Mutating a nanobody against the FAD assembly factor SdhE

The target, SdhE from Candidatus Pelagibacterales: MNNKKKLIKKIIYRSTHRGTKEMDLLIGKFVKKKINLFTNTELEELNNLLMTEDKFLEEWYFDKESEKLPPNYKAYNEFKKFRL

The starting nanobody: QVQLQESGGGLVQAGSSLRLACAATGSILNIYVSGWYRQAPGKQRGMVAIIFRGGAIYYADSVKGRFTISRDNAKNTVYLQMNSLKPEDTATYYCHALIRVRIGGGRRVERYWGQGTQVTVSS

Predicted starting complex, target first:
Amino acid sequence: MNNKKKLIKKIIYRSTHRGTKEMDLLIGKFVKKKINLFTNTELEELNNLLMTEDKFLEEWYFDKESEKLPPNYKAYNEFKKFRL
Amino acid sequence: QVQLQESGGGLVQAGSSLRLACAATGSILNIYVSGWYRQAPGKQRGMVAIIFRGGAIYYADSVKGRFTISRDNAKNTVYLQMNSLKPEDTATYYCHALIRVRIGGGRRVERYWGQGTQVTVSS
């Protein structure tokens, strides 16, 4: 089984099955834009980000003065910059 | 305390128009996302239209081309213009927003719902 294909399917599913339509749209659109541009390492970073609970993720994402999430992953920084 | 207050619902004949408004009041720092959901009896609450702070707008397929969401940031108000109304649009319409507020000496991002306004479209 191709682990990259499996990871990509998981990321797509998690990005579109959040708990709210707003987060579905935000994260789903980000993933659609970036998934073909990410390295395997960045896909793992994104997968870890998507395991974050939506309430915490919303607070971190929308507060543009919040600290970066440790570790300082490129995928996290790309999502923080993404705007709808 | 932040409150969302809807107005503009009513009973109309098919083909008519209505304009809903939702005013947000209270200790609001920022509104990040706002929009409209609806729920008909026996159905789940569903998205109708959403507008993000950056200007992106999304509609449910069933209302695209007939409904228009807009906002007035100075009044913290979001609008839904509903044209060419159909009996299938009959529902309670709820305003929804994701708002940064000051709570307990800090700031937080919280979700708010209005109480709902009834839209009934007769054939």

The site comprised the target's helical residues K21, E22, L25, L26, K29, K55, E58, E59 and F62, plus T20, D63, E65 and the C-terminal L84 in loops. The nanobody's CDR1 lay against F62, CDR2 covered L25 and L84, and CDR3 ran along the acidic E58, E59 and D63. Target E22 was surrounded by all three loops and the framework. Both chains are numbered sequentially, without an antibody numbering scheme.

All structures and outcomes here came from computational prediction, not from an assay. Each mutant was built on the current lead, initially the starting nanobody, and compared with it.

1. The first mutant combined G to I at position 54, R to M at 108, V to R at 109 and R to N at 111. Predicted affinity was much lower, and no reliable pose emerged. Binder R111 had formed salt bridges with target E22 and E58, which neutral asparagine cannot do, but any of the mutations could have contributed.

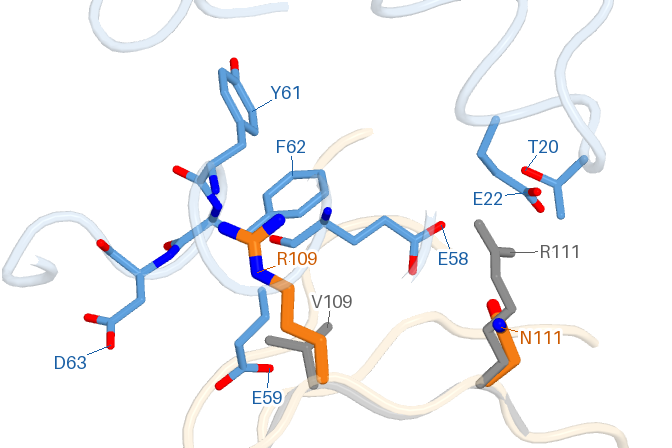
V to R at 109 and R to N at 111 are overlaid on the earlier pose near target E22, E58 and E59, with old side chains gray, new ones orange and target residues blue. These views use one predicted model apiece and draw its polar contacts as dashes; a bond that most other predictions lack is treated as absent in the text.

2. With F to Y at position 52 and Y to R at 58, both in CDR2, predicted affinity fell sharply. The model could not place this mutant confidently. Binder Y58 had rested on target L25 and K29, so arginine may have sacrificed ring packing while bringing positive charge near a lysine.

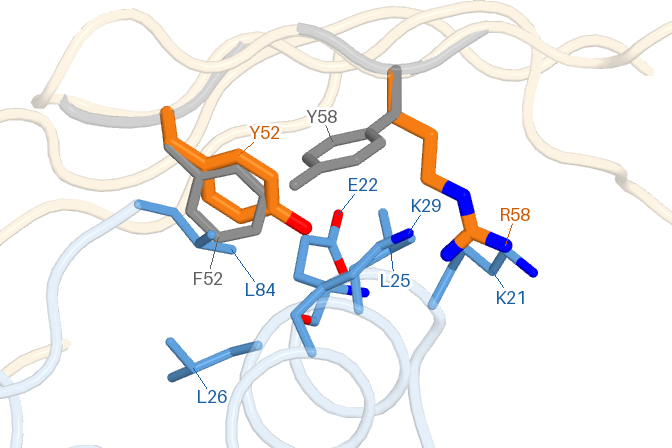
F to Y at 52 and Y to R at 58 are overlaid on the earlier pose beside target E22, L25, K29 and L84.

3. Changing Y to W at position 32 and F to I at 52 gave far lower predicted affinity, with no dependable pose. Binder Y32 had hydrogen-bonded to the target's F62 backbone, and F52 had touched target E22, L25 and L84. A bulkier ring at one position and a branched chain at the other may have fitted poorly.

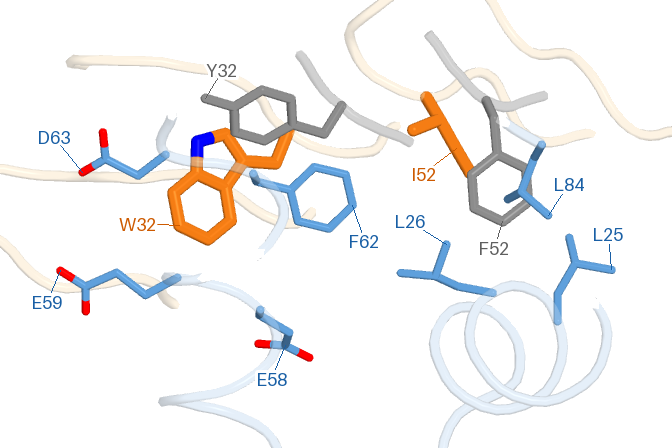
Y to W at 32 and F to I at 52 are shown with target L25, F62 and L84.

4. In CDR3, R to I at position 107 and R to L at 108 lowered predicted affinity. Neither new side chain held a steady contact, and binder V109 came off target E59. Removing R108's charge from beside target K55 apparently did not compensate for losing R107's salt bridge to target D63.

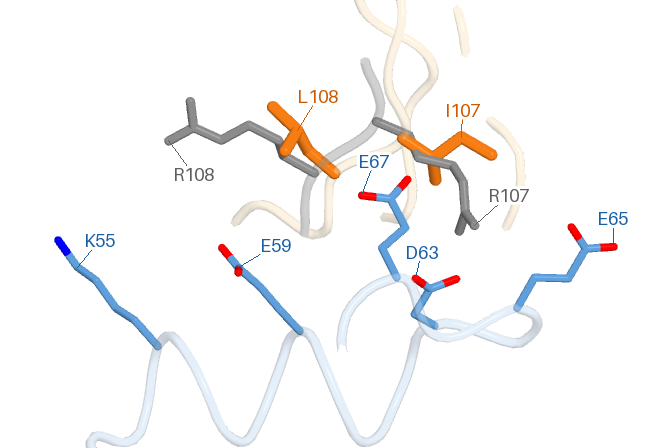
R to I at 107 and R to L at 108 are shown near target K55, E59 and D63.

5. Next came Y to H at position 32, R to E at 53, Y to F at 58 and R to H at 111. Predicted affinity was higher, and this mutant became the current lead. Binder F58 kept target L25 and K29 and also reached L84, while F52 gained target L26. Binder H111 hydrogen-bonded to target E58 in place of the arginine's salt bridges, H32 still lay on target F62 without the old hydrogen bond, and E53 only grazed target L84. Better hydrophobic packing by CDR2 was a plausible cause, though no mutation was isolated.

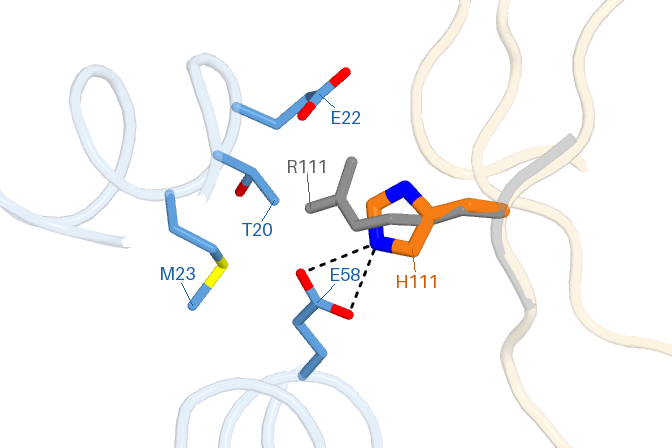
R to H at 111 is shown with target T20, E22 and E58.

6. A mutant carrying E to F at position 53, F to R at 58, L to D at 98 and R to L at 108 had much lower predicted affinity. Its pose was uncertain. Charges had replaced the binder's hydrophobic contacts with target L25 and L84 (from F58) and F62 (from L98), probably a poor match for those nonpolar side chains.

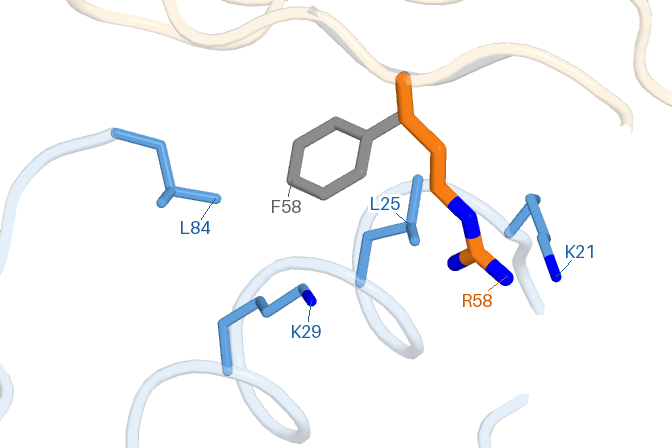
F to R at 58 is overlaid on the earlier pose beside target L25, K29 and L84.

7. Pairing F to Y at position 52 with R to L at 100 raised predicted affinity, and both were carried forward in the current lead. Binder Y52 hydrogen-bonded to the target's E22 backbone and stayed against E22 and L84, though it left L25 and L26. Binder L100 gave up salt bridges to target E59 and D63 but still leaned on D63. Binder H32 also gained a hydrogen bond to the target's F62 backbone. Tyrosine's success here suggested that R58 had been the liability in mutant 2, although the backgrounds differed.

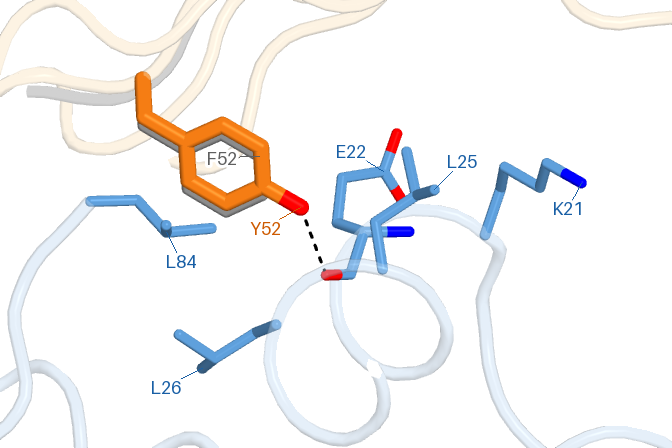
F to Y at 52 is shown with target E22, L25, L26 and L84.

8. The mutations I to A at position 50, Y to E at 52, G to N at 55 and V to I at 109 left predicted affinity far lower. No convincing complex was modelled. Alanine shortened the side chain that had met target K21, and glutamate put a negative charge where it might repel target E22.

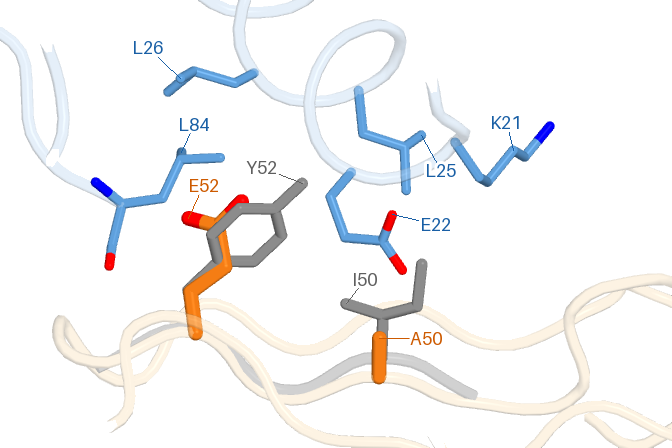
Y to E at 52 and I to A at 50 are overlaid on the earlier pose near target K21, E22 and L84.

9. After H to N at position 32, Y to T at 52, F to H at 58 and R to E at 107, predicted affinity dropped steeply. There was no trustworthy pose to inspect. The binder's rings facing target F62, E22 and L25 had become smaller or more polar, and its salt-bridge partner for target D63 and E65 had been reversed in charge.

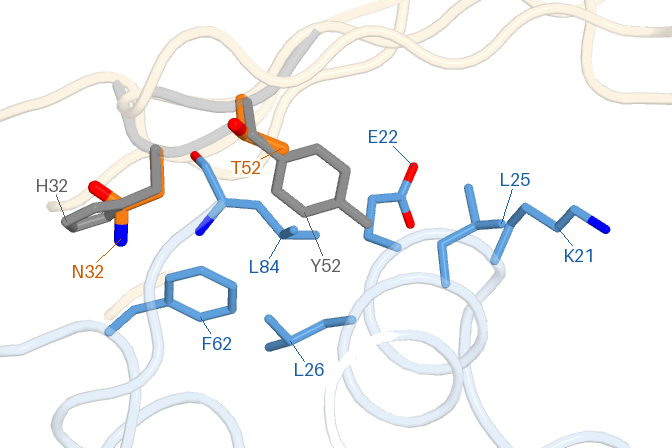
Y to T at 52 and H to N at 32 are overlaid on the earlier pose near target E22, F62 and L84.

10. For Y to D at position 52 with G to E at 54, predicted affinity was much lower, and the binder found no clear placement. Binder G54 had made a backbone hydrogen bond with target L84. The new acids might have been repelled by target E22 and the terminal carboxylate of L84.

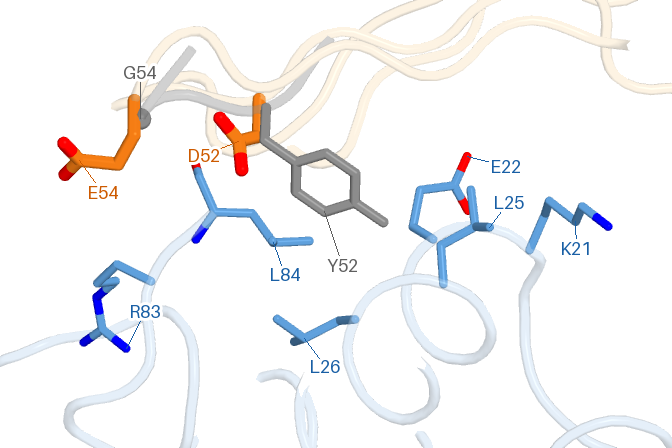
Y to D at 52 and G to E at 54 are overlaid on the earlier pose near target E22, R83 and L84.

11. Introducing G to R at position 54, G to S at 55, F to Y at 58 and L to Y at 100 also made predicted affinity much lower. Binder R54 kept the backbone bond to target L84, Y58 kept the phenylalanine's partners, and Y100 hydrogen-bonded to target D63. Binder R107 lost its salt bridge to D63 and V33 came off target E22, but the contacts hardly explained so large a drop.

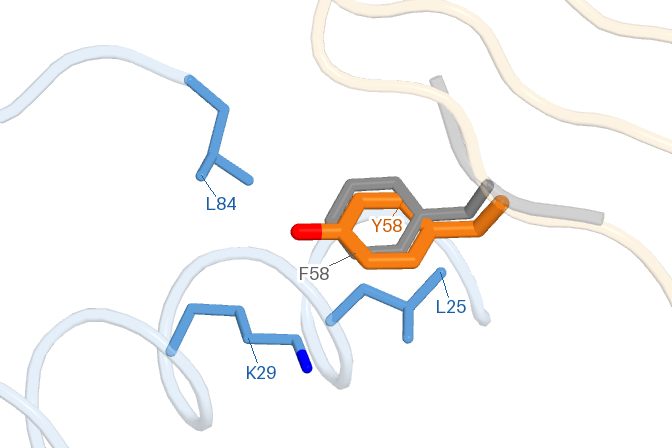
F to Y at 58 is shown with target L25, K29 and L84.

12. Y to I at position 52 and R to E at 107 together produced far lower predicted affinity, without a credible pose. Isoleucine could not supply tyrosine's hydrogen bond to the target's E22 backbone, and glutamate would have faced like charges at target D63 and E65. Either might have sufficed.

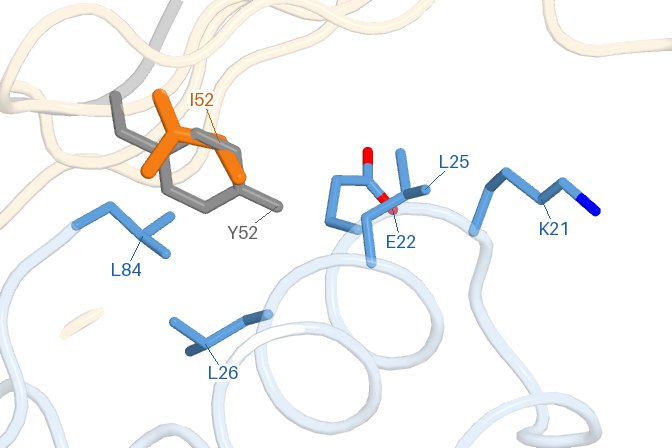
Y to I at 52 is shown with target E22, L25 and L84.

13. With A to G at position 56, F to R at 58, L to F at 98 and L to I at 100, predicted affinity was much lower. The nanobody docked differently: its R58 met target T41 and N72, F98 lay on target W60, L69 and Y76, and I100 touched target F56, while G56 held no lasting contact. Like the earlier mutants with R58, it failed to hold the original pose with confidence.

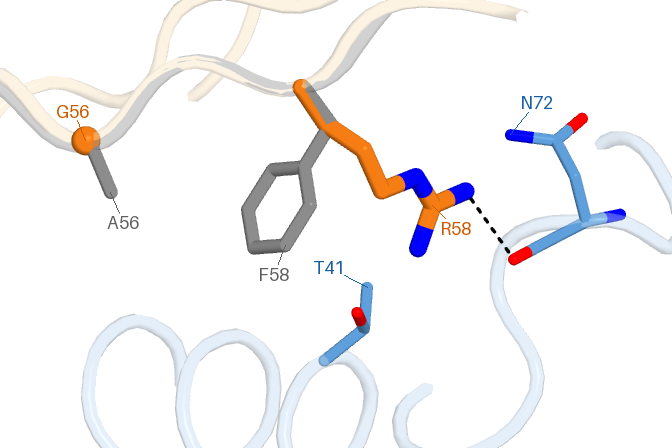
F to R at 58 and A to G at 56 are shown near target T41 and N72, with the old binder overlaid on the new pose.

14. This mutant took A to V at position 56, L to F at 100, E to D at 110 and H to N at 111. Its predicted affinity was lower. Binder V56 added a backbone bond to target L84, F100 stayed on target D63, and D110 traded an unfavorable approach to target E59 for a salt bridge with K55. Binder N111 kept the hydrogen bond to target E58 but lost the ring's packing against T20 and E58, which may have outweighed those gains.

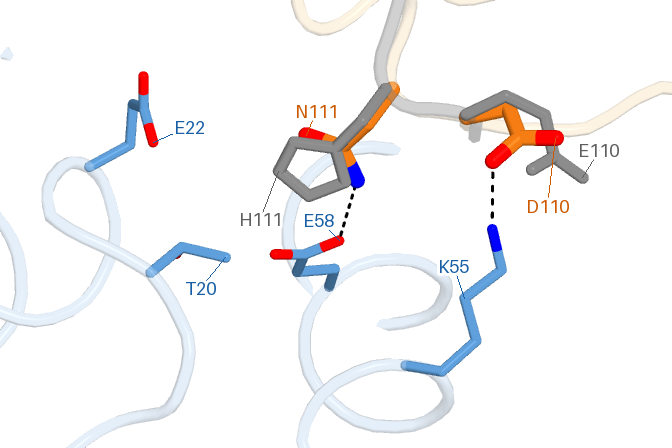
H to N at 111 and E to D at 110 are shown with target T20, K55 and E58.

15. Combining H to V at position 32, Y to L at 52, A to F at 56 and L to Y at 100 sent predicted affinity far lower. The pose was unresolved. Valine and leucine lacked the polar groups to bond with the target's backbone at F62 and E22, and phenylalanine may have crowded target L84.

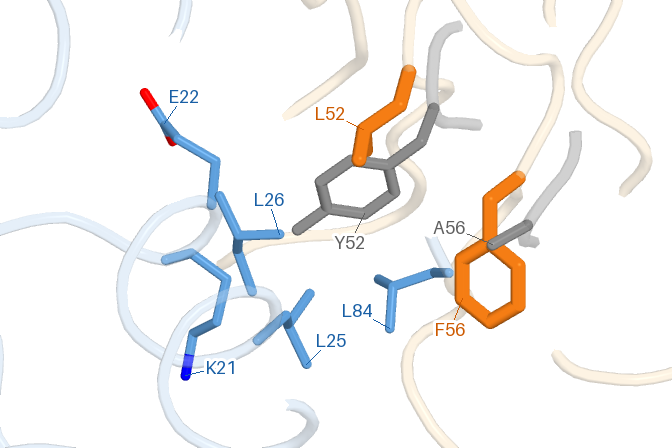
Y to L at 52 and A to F at 56 are shown with target E22, L25 and L84.

16. Two conservative mutations, Y to F at position 52 and V to I at 109, gave much lower predicted affinity. Binder I109 retained target E59 and F62, but F52 lost both the hydrogen bond and the packing at target E22, keeping only L84. Binder I50 shifted from target K21 to L25, and L100 left target D63. This pointed to the tyrosine hydroxyl as an anchor, although isoleucine could have shared the blame.

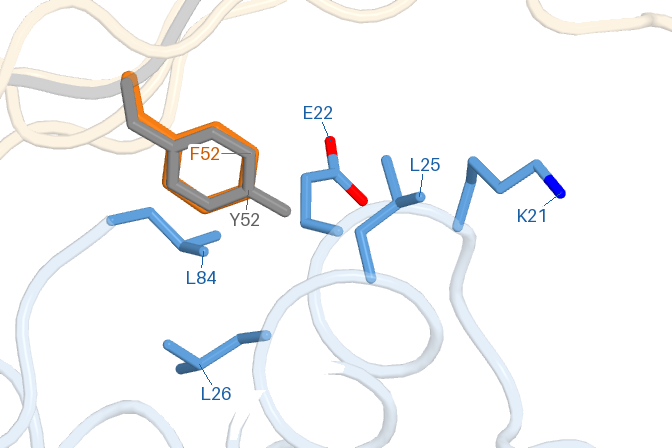
Y to F at 52 is shown with target E22, L25 and L84.

17. When G to P at position 54 was joined by A to G at 56, predicted affinity was lower. Proline, which has no amide hydrogen, lost the backbone bond to target L84 and only brushed R83. Glycine removed the methyl group that had rested on L84. Together they probably loosened CDR2's hold on the target's C-terminus.

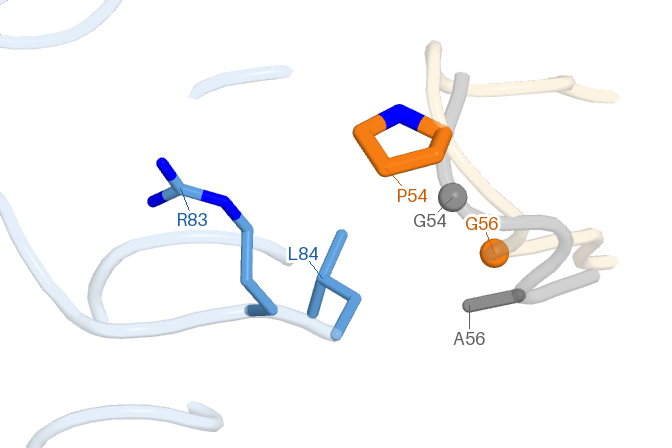
A to G at 56 and G to P at 54 are shown with target R83 and L84.

18. Y to S at position 52 with H to K at 96 lowered predicted affinity. Binder S52 no longer reached target E22 and instead hydrogen-bonded to the L84 backbone, while K96 turned the histidine's hydrogen bond with E22 into a salt bridge. Binder V33 came off target F62. The new polar contacts apparently did not make up for what was lost.

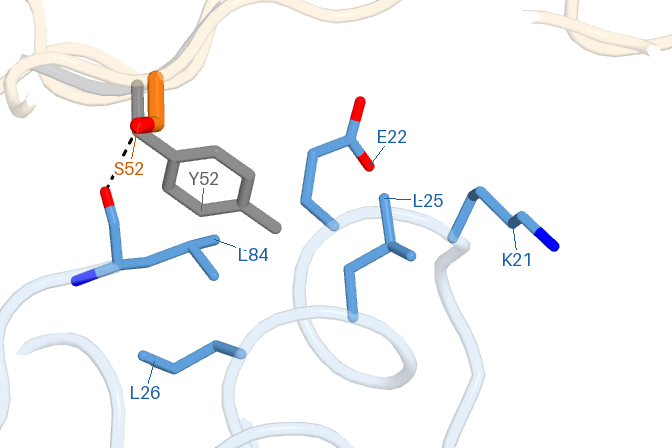
Y to S at 52 is shown with target E22, L25 and L84.

19. The combination of Y to W at position 52, L to M at 98, R to E at 107 and R to M at 108 had far lower predicted affinity and no reliable pose. Tryptophan lacked tyrosine's hydroxyl and may have been too large. CDR3 also lost the arginines that had paired with target D63, E65 and E59.

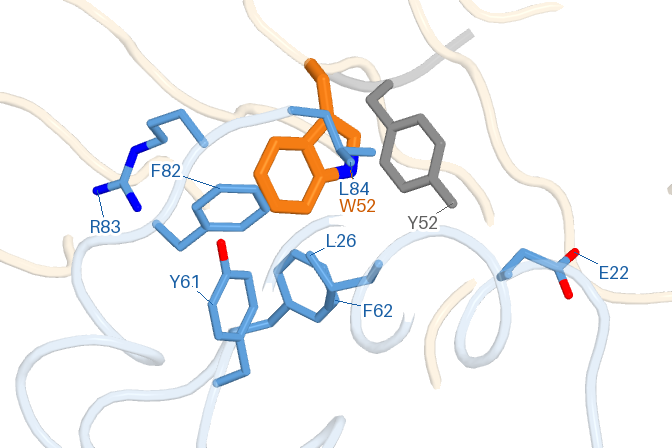
Y to W at 52 is shown with target E22, L26, F62 and L84.

The best design overall was mutant 7, which carried H32, Y52, E53, F58, L100 and H111 in place of the starting residues. Its predicted affinity was much higher than the starting nanobody's, and its modelled interface was moderately confident.

Its sequence: QVQLQESGGGLVQAGSSLRLACAATGSILNIHVSGWYRQAPGKQRGMVAIIYEGGAIFYADSVKGRFTISRDNAKNTVYLQMNSLKPEDTATYYCHALILVRIGGGRRVEHYWGQGTQVTVSS

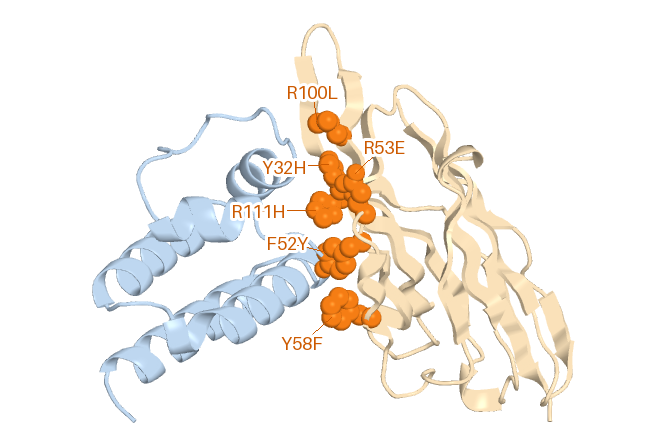
The final complex is shown with the target pale blue, the binder pale orange and side chains that differ from the start as orange spheres.

For this target, the predictions favored a binder built around target E22, with tyrosine at binder position 52 bonding to its backbone and binder Y37 and H96 providing further hydrogen bonds. Every mutant that replaced Y52 had lower predicted affinity, though each carried other mutations too. At the target's L25, K29 and L84, they favored phenylalanine at binder position 58, with G54 and A56 fitting closely against the C-terminus. Target F62 was covered by binder H32 and the aliphatic V33, L98 and V109. Along the target's acidic stretch, the preferred binder residues were arginine at 107 for D63 and E65, histidine at 111 for T20 and E58, and leucine at 100 against D63.

The predictions argued against arginine at binder position 58, acids at 52 or 107, and proline at 54. They also did not reward salt bridges as such: both improvements removed an arginine that had made them, and mutants 14 and 18 gained new ones yet had lower predicted affinity.